# Shaping a nanobody against a helix-turn-helix protein from Chitinophagaceae

A surface rich in arginine and lysine poses a mixed chemical problem: these side chains end in positive charges, but reach them through long hydrocarbon stems. The site considered here, on an HTH domain-containing protein from Chitinophagaceae, combines such basic loops with aromatic strands and a partly nonpolar helix face, so a binder must reconcile charge with shape. All structures and binding effects described here are computed predictions rather than laboratory measurements.

Target sequence: MKIYFYRISAIDQCIQSECTGDAQRLATHLGIARSTLFKYLNDMKELGAPIDYCRRRKTFYYKYKGFFMLHFRQR

Starting nanobody: QVQLQESGGGSVQAGGSLRLSCVASGSVSRLGIMDWYRQAPGKQRELVAGISSTGKIIYGDFVKGRFTISRDNAKNTVYLQMDSLKPEDTAVYYCAADLGGDGFASDDYWGHGTQVTVSS

Backbone model:
């Protein structure tokens, strides 16, 4: 659970930068396999993130502004 | 299915200004990143300016504040205001746009280019 949450937050920050490199470079930066990265990216898209990839810039990016809000909640 | 058309090129004296426009037409739903590139004879094509779908702007180092990129999403148009032009800005200027596809496949679209000539 906590690794999954941390991974999505890290990927979101990278995509926000619009300077990720291709899938392999982003996966290497995050310390995960390329296939694992795509599992996270697909999960993020299912949650509504408008993720695309620009081959010309070699970067993932969001088609429109948005962000994930993940925070610890007190009982 | 998407076509890009540049306009606004031409000849000017050094120190002059030009405004380039690039209009996307066809089956345009939502364009992603839109960029201007240029290519001078014998040189590689280089990024001049880019503007993302979230409004993030980048410029090539050689621009040094002389050019301004903007976009009008309602018109599917990107603009490049070019001020303080120098002879080394002489090149063909190309518009490029990304239209993302399913499964993170990207489609790049390029215009035919517009000539900019700056005489000293």
């Amino acid at each position: 659970m906590k690794i999954y949450f941390y991974r999505i937050s890290a990927i979101d920050q990278c995509i926000q930068s619009e300077c990720t490199g291709d899938a392999q470079r982003l996966a290497t930066h995050l310390g995960i396999a390329r296939s694992t990265l795509f599992k996270y990216l697909n999960d993020m898209k299912e949650l509504g993130a408008p993720i695309d990839y620009c081959r010309r810039r070699k970067t993932f990016y969001y088609k429109y502004k948005g962000f994930f809000m993940l925070h610890f909640r007190q009982r | 299915q998407v076509q890009l058309q540049e306009s606004g090129g031409g000849s000017v004296q050094a120190g002059g200004s030009l405004r380039l426009s690039c209009v996307a037409s066809g089956s345009v739903s939502r364009l992603g990143i839109m960029d201007w590139y240029r290519q001078a004879p014998g040189k590689q094509r280089e990024l001049v300016a880019g503007i993302s779908s979230t409004g993030k702007i980048i410029y090539g180092d050689f621009v040094k504040g002389r050019f301004t990129i903007s976009r009008d999403n309602a018109k599917n148009t990107v603009y490049l205001q070019m001020d303080s032009l120098k002879p080394e800005d002489t090149a063909v200027y190309y518009c490029a746009a990304d239209l993302g596809g399913d499964g993170f496949a990207s489609d790049d679209y390029w215009g035919h280019g517009t000539q900019v000539t700056v005489s000293s």

Residues are numbered sequentially along each chain, not by an antibody convention. In the starting model, the nanobody's D35 and D108 form salt bridges with the target's R56, and D35 also pairs with R57. CDR2 lies against the target's E18 and Y62 to K65, while the binder's F104, in CDR3, meets a largely hydrophobic patch. Each round alters the nanobody and compares the result with the incumbent, the best design so far.

## S53->Q/G100->D

Set against the starting design, the S53->Q/G100->D variant is a weaker predicted binder. In CDR2, glutamine still touches the target's K63 but lacks serine's hydrogen bonds to the backbone of Y62 and K63. In CDR3, the new aspartate forms a salt bridge with K63, yet sits near the target's negatively charged D52. Either change could be responsible, and neither is kept.

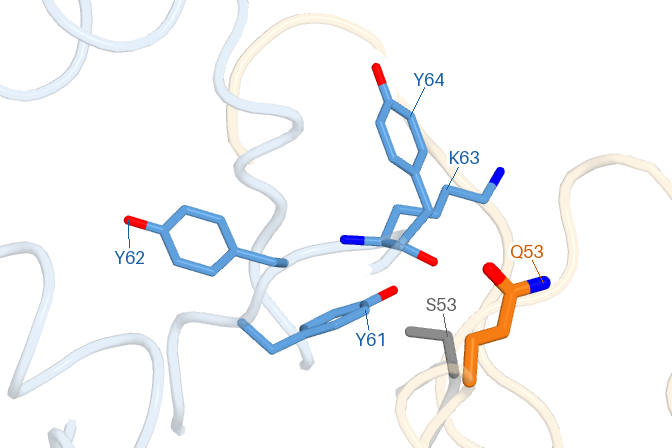
S53->Q beside the target's Y62 and K63, with the old side chain in gray, the new one in orange and target residues in blue. Only one of the repeated predictions is pictured each time, with dashes for its possible hydrogen bonds; the text goes by what most predictions agree on, which may be fewer bonds.

## T54->V

The binder with T54->V is predicted to be stronger and becomes the incumbent. This CDR2 change replaces a hydroxyl with a methyl, giving up a hydrogen bond to the target's E18 while still resting against Y64 and K65. A nonpolar group plausibly suits the tyrosine ring and lysine stem better. Contacts also shift elsewhere: the binder's G103 gains a backbone hydrogen bond to the target's K45, while its S53 loses the bond to Y62.

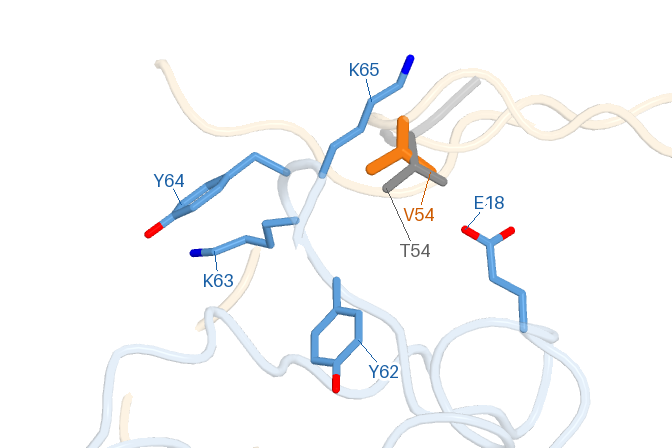
T54->V with the target's E18, Y64 and K65.

## D35->E

Compared with the incumbent, D35->E is computed to bind worse. The longer CDR1 acid keeps the salt bridges to the target's R56 and R57, but its close contact moves from R56 to R57, and the binder's D108 loses a hydrogen bond to the R56 backbone. Since the charge is unchanged, reach appears to matter, and aspartate stays.

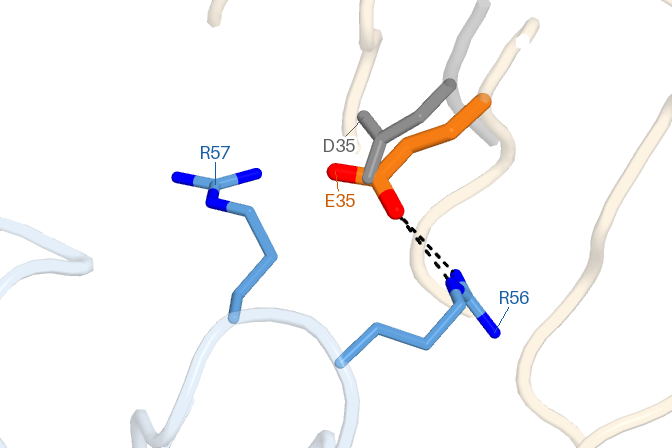
D35->E with the target's R56 and R57.

## A97->W

For A97->W, the prediction is much poorer binding. Like alanine, tryptophan at this CDR3 position only grazes the target's R56, so its bulk adds no real interface. The binder's D108 loses its bond to the R56 backbone, while S53 regains one to the target's Y62. These small shifts do not explain so large a decline.

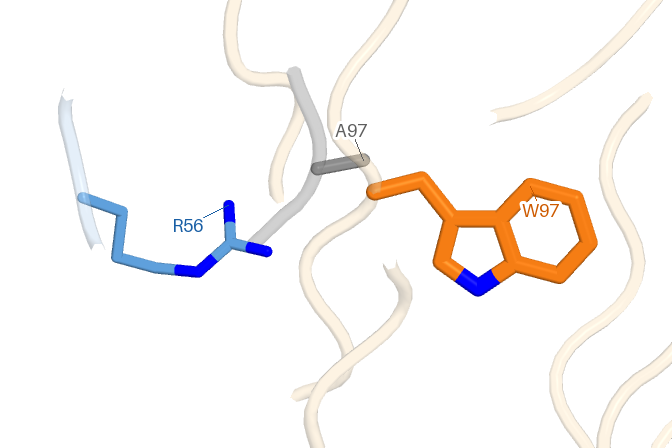
A97->W near the target's R56.

## D98->S/D108->L

The D98->S/D108->L variant probably binds far worse, and its position on the target cannot be modelled reliably. In the incumbent, both CDR3 aspartates form salt bridges with the target's R56, and D98 also hydrogen-bonds to Y61. Removing two negative charges beside this arginine is a likely cause, though their separate costs are unknown.

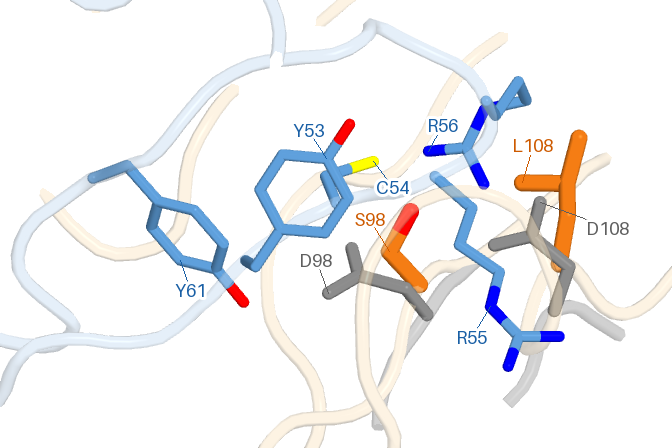
D98->S/D108->L laid onto the earlier design's pose, with the target's C54, R56 and Y61.

## I33->L/A96->L

With I33->L/A96->L, the predicted interface is much weaker, and no dependable binding arrangement emerges. The binder's I33, in CDR1, lies against the target's C54, R57 and Y61, while A96, in CDR3, abuts R56. Leucine moves the branch point at the first position and adds bulk at the second, and either could spoil a close fit.

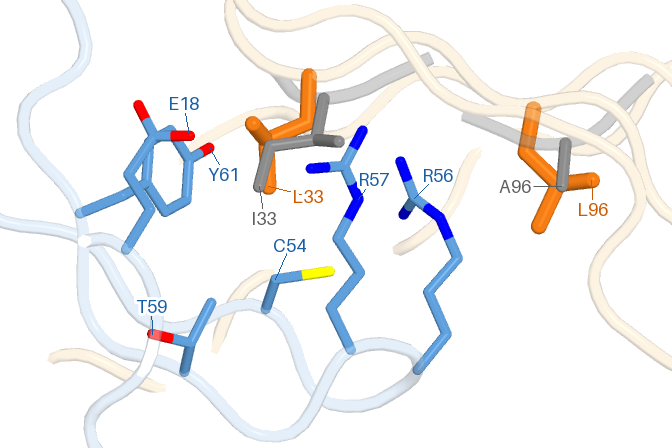
I33->L/A96->L with the target's C54, R56, R57 and Y61.

## I58->F/D108->T

The I58->F/D108->T variant is a far weaker predicted binder than the incumbent. In CDR2, phenylalanine largely loses isoleucine's contact with the target's R57. Threonine at 108 can hydrogen-bond to the target's R56 but cannot replace the salt bridge, and the binder's D98 loses its hold on Y61. Both substitutions of D108 accompany large declines, suggesting that its charge matters, although neither is tested alone.

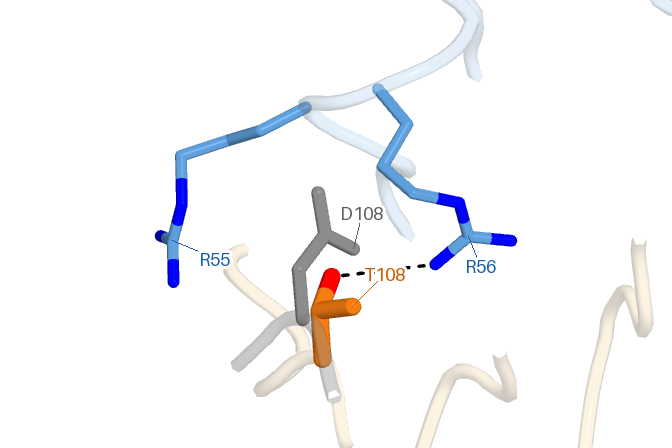
D108->T with the target's R55 and R56.

## S52->L

The binder with S52->L is expected to be much weaker, and its placement is uncertain. The original CDR2 serine hydrogen-bonds to the target's E18. Leucine cannot make that bond and would bring a larger, nonpolar group up to the carboxylate, which may account for the loss.

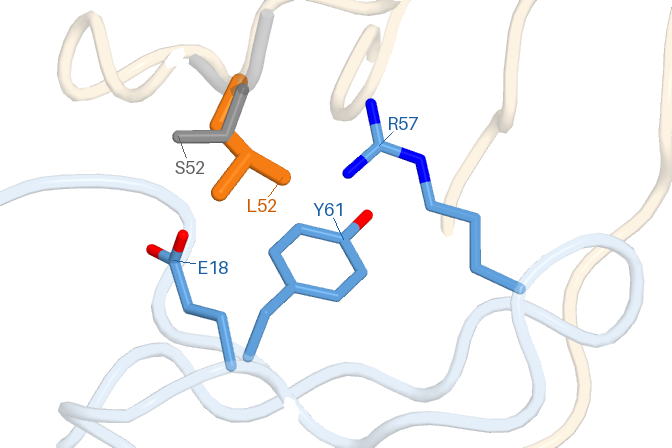
S52->L with the target's E18, R57 and Y61.

## R30->G

In the computed comparison, R30->G and the incumbent are about equivalent. The CDR1 arginine places a positive charge near the target's K63; glycine removes it and makes a backbone hydrogen bond to that lysine. The side chain seems to contribute little on balance, and the incumbent stands with R30.

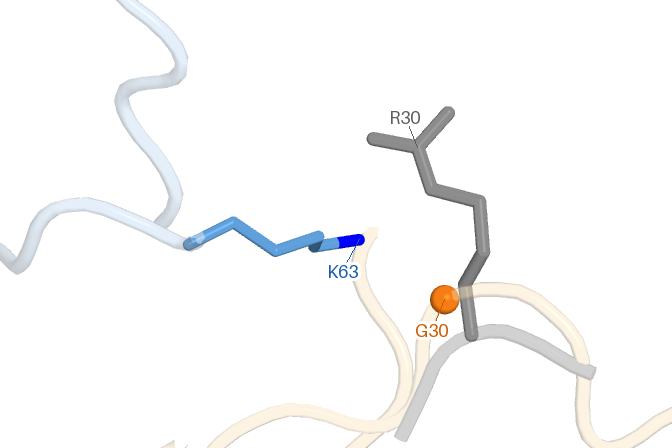
R30->G beside the target's K63.

## S52->H

The predicted result of S52->H is much poorer binding, with no trustworthy model of the complex. Histidine can donate a hydrogen bond, yet does not stand in for serine opposite the target's E18. Taken with leucine, this suggests that the position needs a small side chain and that polarity alone is insufficient.

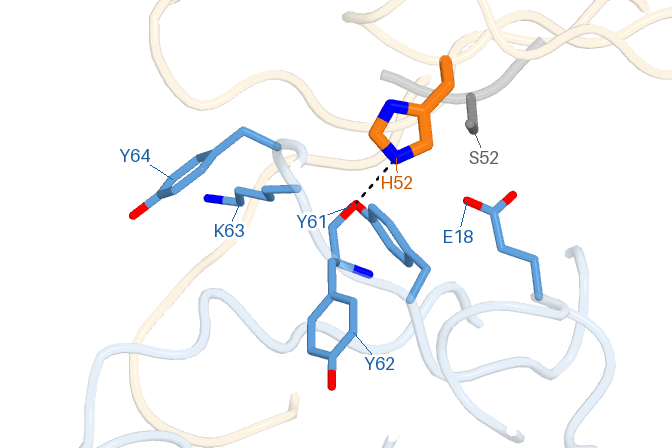
S52->H with the target's E18, Y61 and Y62.

## I33->A

The I33->A variant probably binds far worse and cannot be placed on the target with confidence. Alanine removes most of the hydrocarbon that lies against the target's C54, R57 and Y61. Because the change is made alone, it points to a need for side-chain bulk at this part of CDR1.

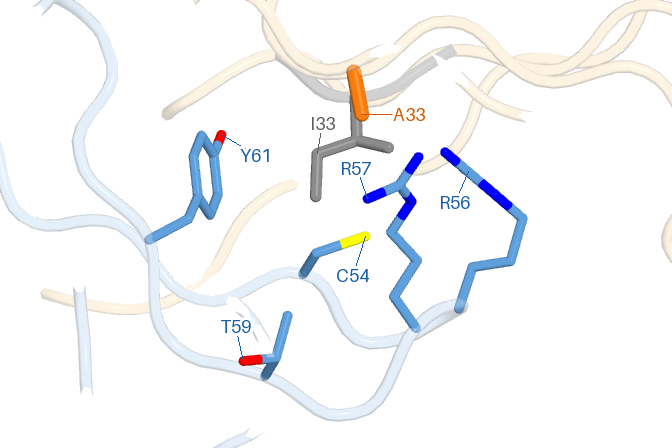
I33->A with the target's C54, R57 and Y61.

## I33->M

With I33->M, the modelled binding is about equal to the incumbent's. Methionine retains isoleucine's contacts and also reaches the target's E18 and T59. Elsewhere the binder's S53 and S106 gain hydrogen bonds while G103 and D108 lose them. The position evidently accommodates a longer side chain, but wider contact brings no clear advantage here, and the change is not kept.

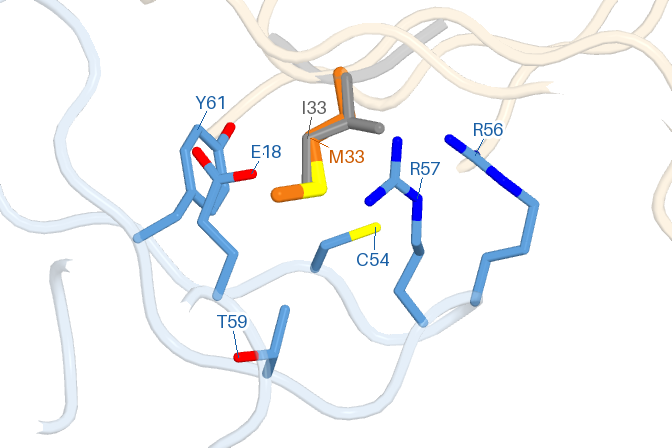
I33->M with the target's E18, C54, R57, T59 and Y61.

## I33->F/I58->T

The I33->F/I58->T variant is a stronger predicted binder and becomes the incumbent. Phenylalanine spans the target's E18, C54, R57, T59 and Y61, though the backbone hydrogen bond from position 33 to R56 disappears. Threonine at 58 has little contact with R57, while the binder's framework Y37 gains a hydrogen bond to R56. A rigid ring may fill the space better than flexible methionine, but the gain belongs to the pair, since neither change is isolated.

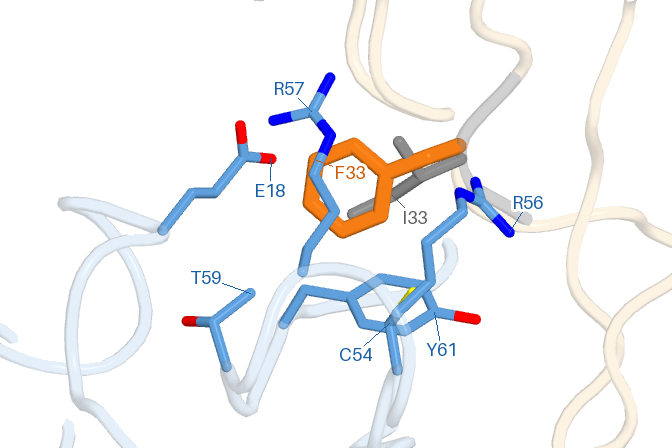
I33->F with the target's E18, C54, R57, T59 and Y61.

## G32->I/S106->N

The binder with G32->I/S106->N is predicted to be far weaker than the new incumbent. In CDR1, isoleucine makes fuller contact with the target's Y61, but neighbouring F33 loses touch with T59. In CDR3, serine nestles against the target's Y53, C54 and R55, hydrogen-bonding to the backbone of Y53 and R55; asparagine retains only the bond to Y53. Either added bulk could disturb the fit.

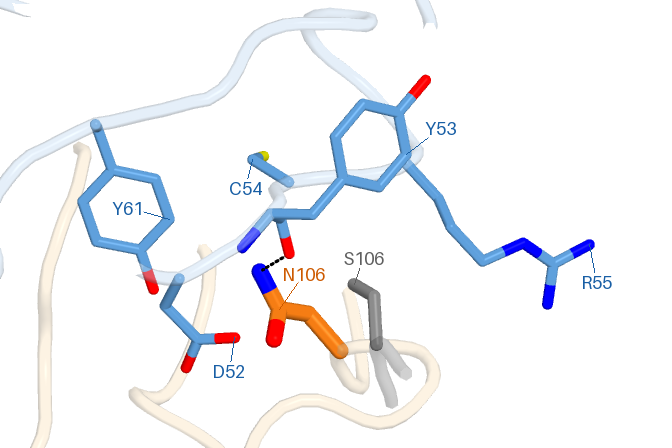
S106->N with the target's Y53, C54 and R55.

## G100->A

Relative to the incumbent, G100->A is computed to bind worse. The added methyl in CDR3 touches the target's D52 and K63, but the binder's S106 loses contact with Y53 and C54 and a hydrogen bond to the R55 backbone. The earlier variant carrying aspartate at 100 also weakens these S106 contacts, so glycine may permit a loop shape that seats the serine.

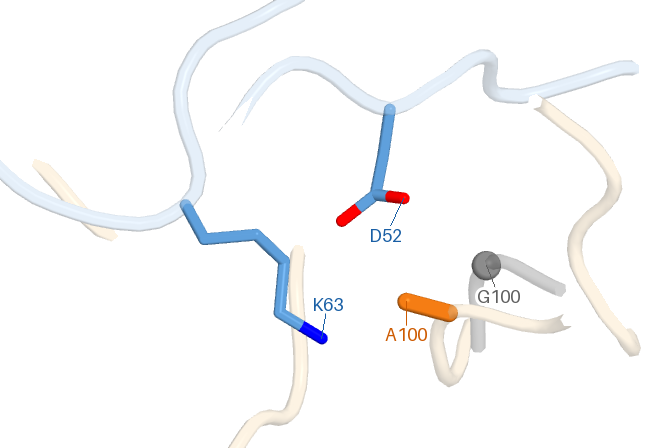
G100->A with the target's D52 and K63.

## F104->Y

For F104->Y, the prediction is poorer binding. Phenylalanine sits among the target's F38, L41, I51, F60 and the stem of K45, whereas tyrosine only brushes K45 and Y53. The hydroxyl is probably hard to accommodate in this nonpolar patch, and the ring loses its seat. Phenylalanine stays.

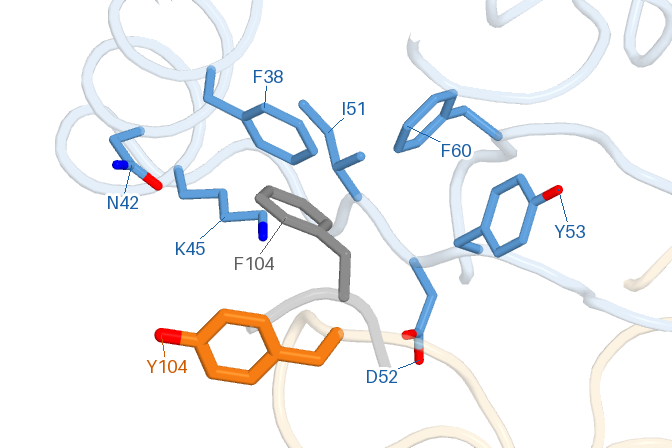
F104->Y with the target's F38, K45, I51, Y53 and F60.

## G32->D/S106->H

The G32->D/S106->H variant probably binds far worse. Aspartate hydrogen-bonds to the target's Y61 but approaches the negative charge of D52, and the binder's D98 loses its own bond to Y61. Histidine makes only glancing contacts and none of serine's hydrogen bonds. Repulsion and poor fit are both plausible, and this round cannot separate them.

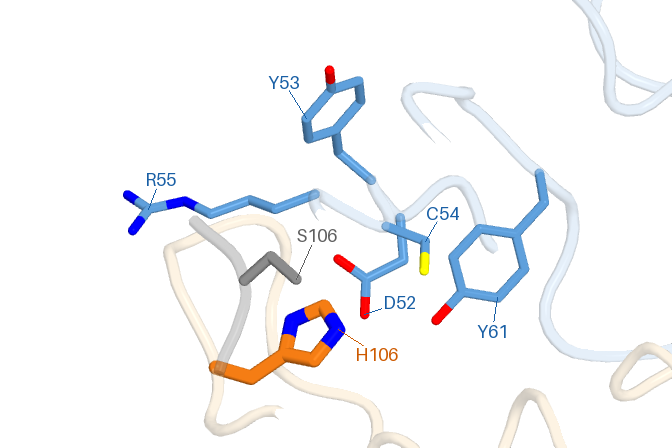
S106->H with the target's D52, Y53, C54 and R55.

## S53->Q/S106->Y

With S53->Q/S106->Y, the predicted interface is much weaker than the incumbent's. Glutamine again lacks serine's bonds to the backbone of the target's Y62 and K63, and tyrosine finds no lasting contact. The binder's F104 also loses touch with the target's F38 and L41. Every larger residue tried at 53 or 106 costs hydrogen bonds to the target backbone, although each comes with a second change.

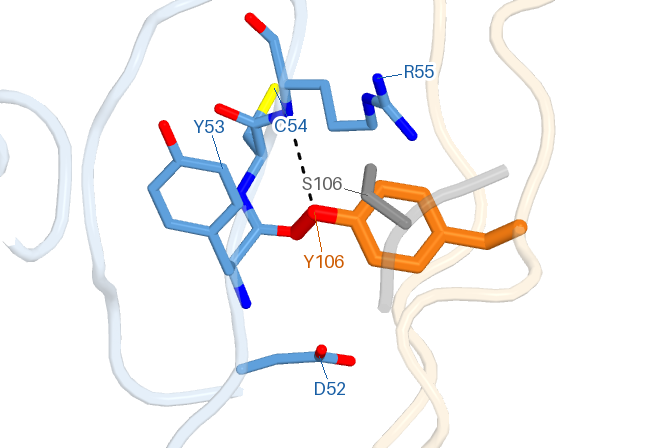
S106->Y with the target's Y53, C54 and R55.

## The resulting design

The best design overall carries I33->F/T54->V/I58->T. It is predicted to bind far better than the starting nanobody, with moderate confidence in the modelled interface.

Final sequence: QVQLQESGGGSVQAGGSLRLSCVASGSVSRLGFMDWYRQAPGKQRELVAGISSVGKITYGDFVKGRFTISRDNAKNTVYLQMDSLKPEDTAVYYCAADLGGDGFASDDYWGHGTQVTVSS

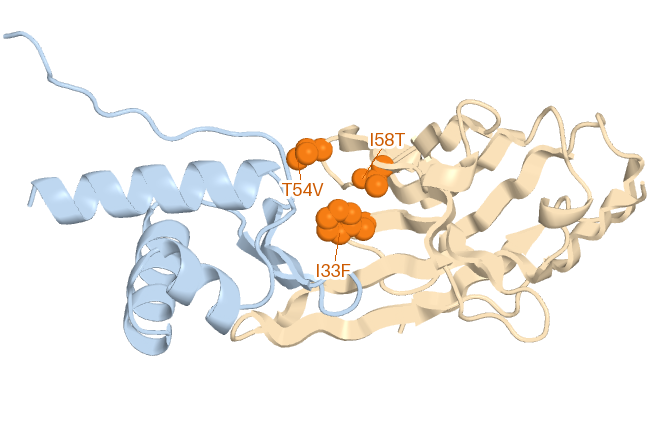
The whole final complex, with the target in pale blue, the binder in pale orange and the side chains that differ from the start as orange spheres.

## What the target asks of a binder

The predictions favor acidic side chains around the target's R56 and R57, supplied by the binder's D35, D98 and D108 and supported by Y37, A96 and W110 against R56. Aspartate is preferred to glutamate at 35, and the variants that neutralize 108, with or without 98, fare badly.

They also favor well-fitted nonpolar groups at three binder positions. Position 33 needs substantial bulk against the target's C54, R57 and Y61, with phenylalanine doing best when paired with threonine at 58. Valine suits position 54 beside the target's Y64 and K65, and position 104 prefers phenylalanine to tyrosine in the patch around F38 and L41.

Elsewhere the models prefer small residues: serine at 52 for the target's E18, alanine at 97 and glycine at 100. More tentatively, since the evidence comes from paired changes, they favor glycine at 32 and serines at 53 and 106 that bond to the target backbone. The changes to avoid are those that enlarge these positions, place an acid near the target's D52, or strip negative charge from around its R56.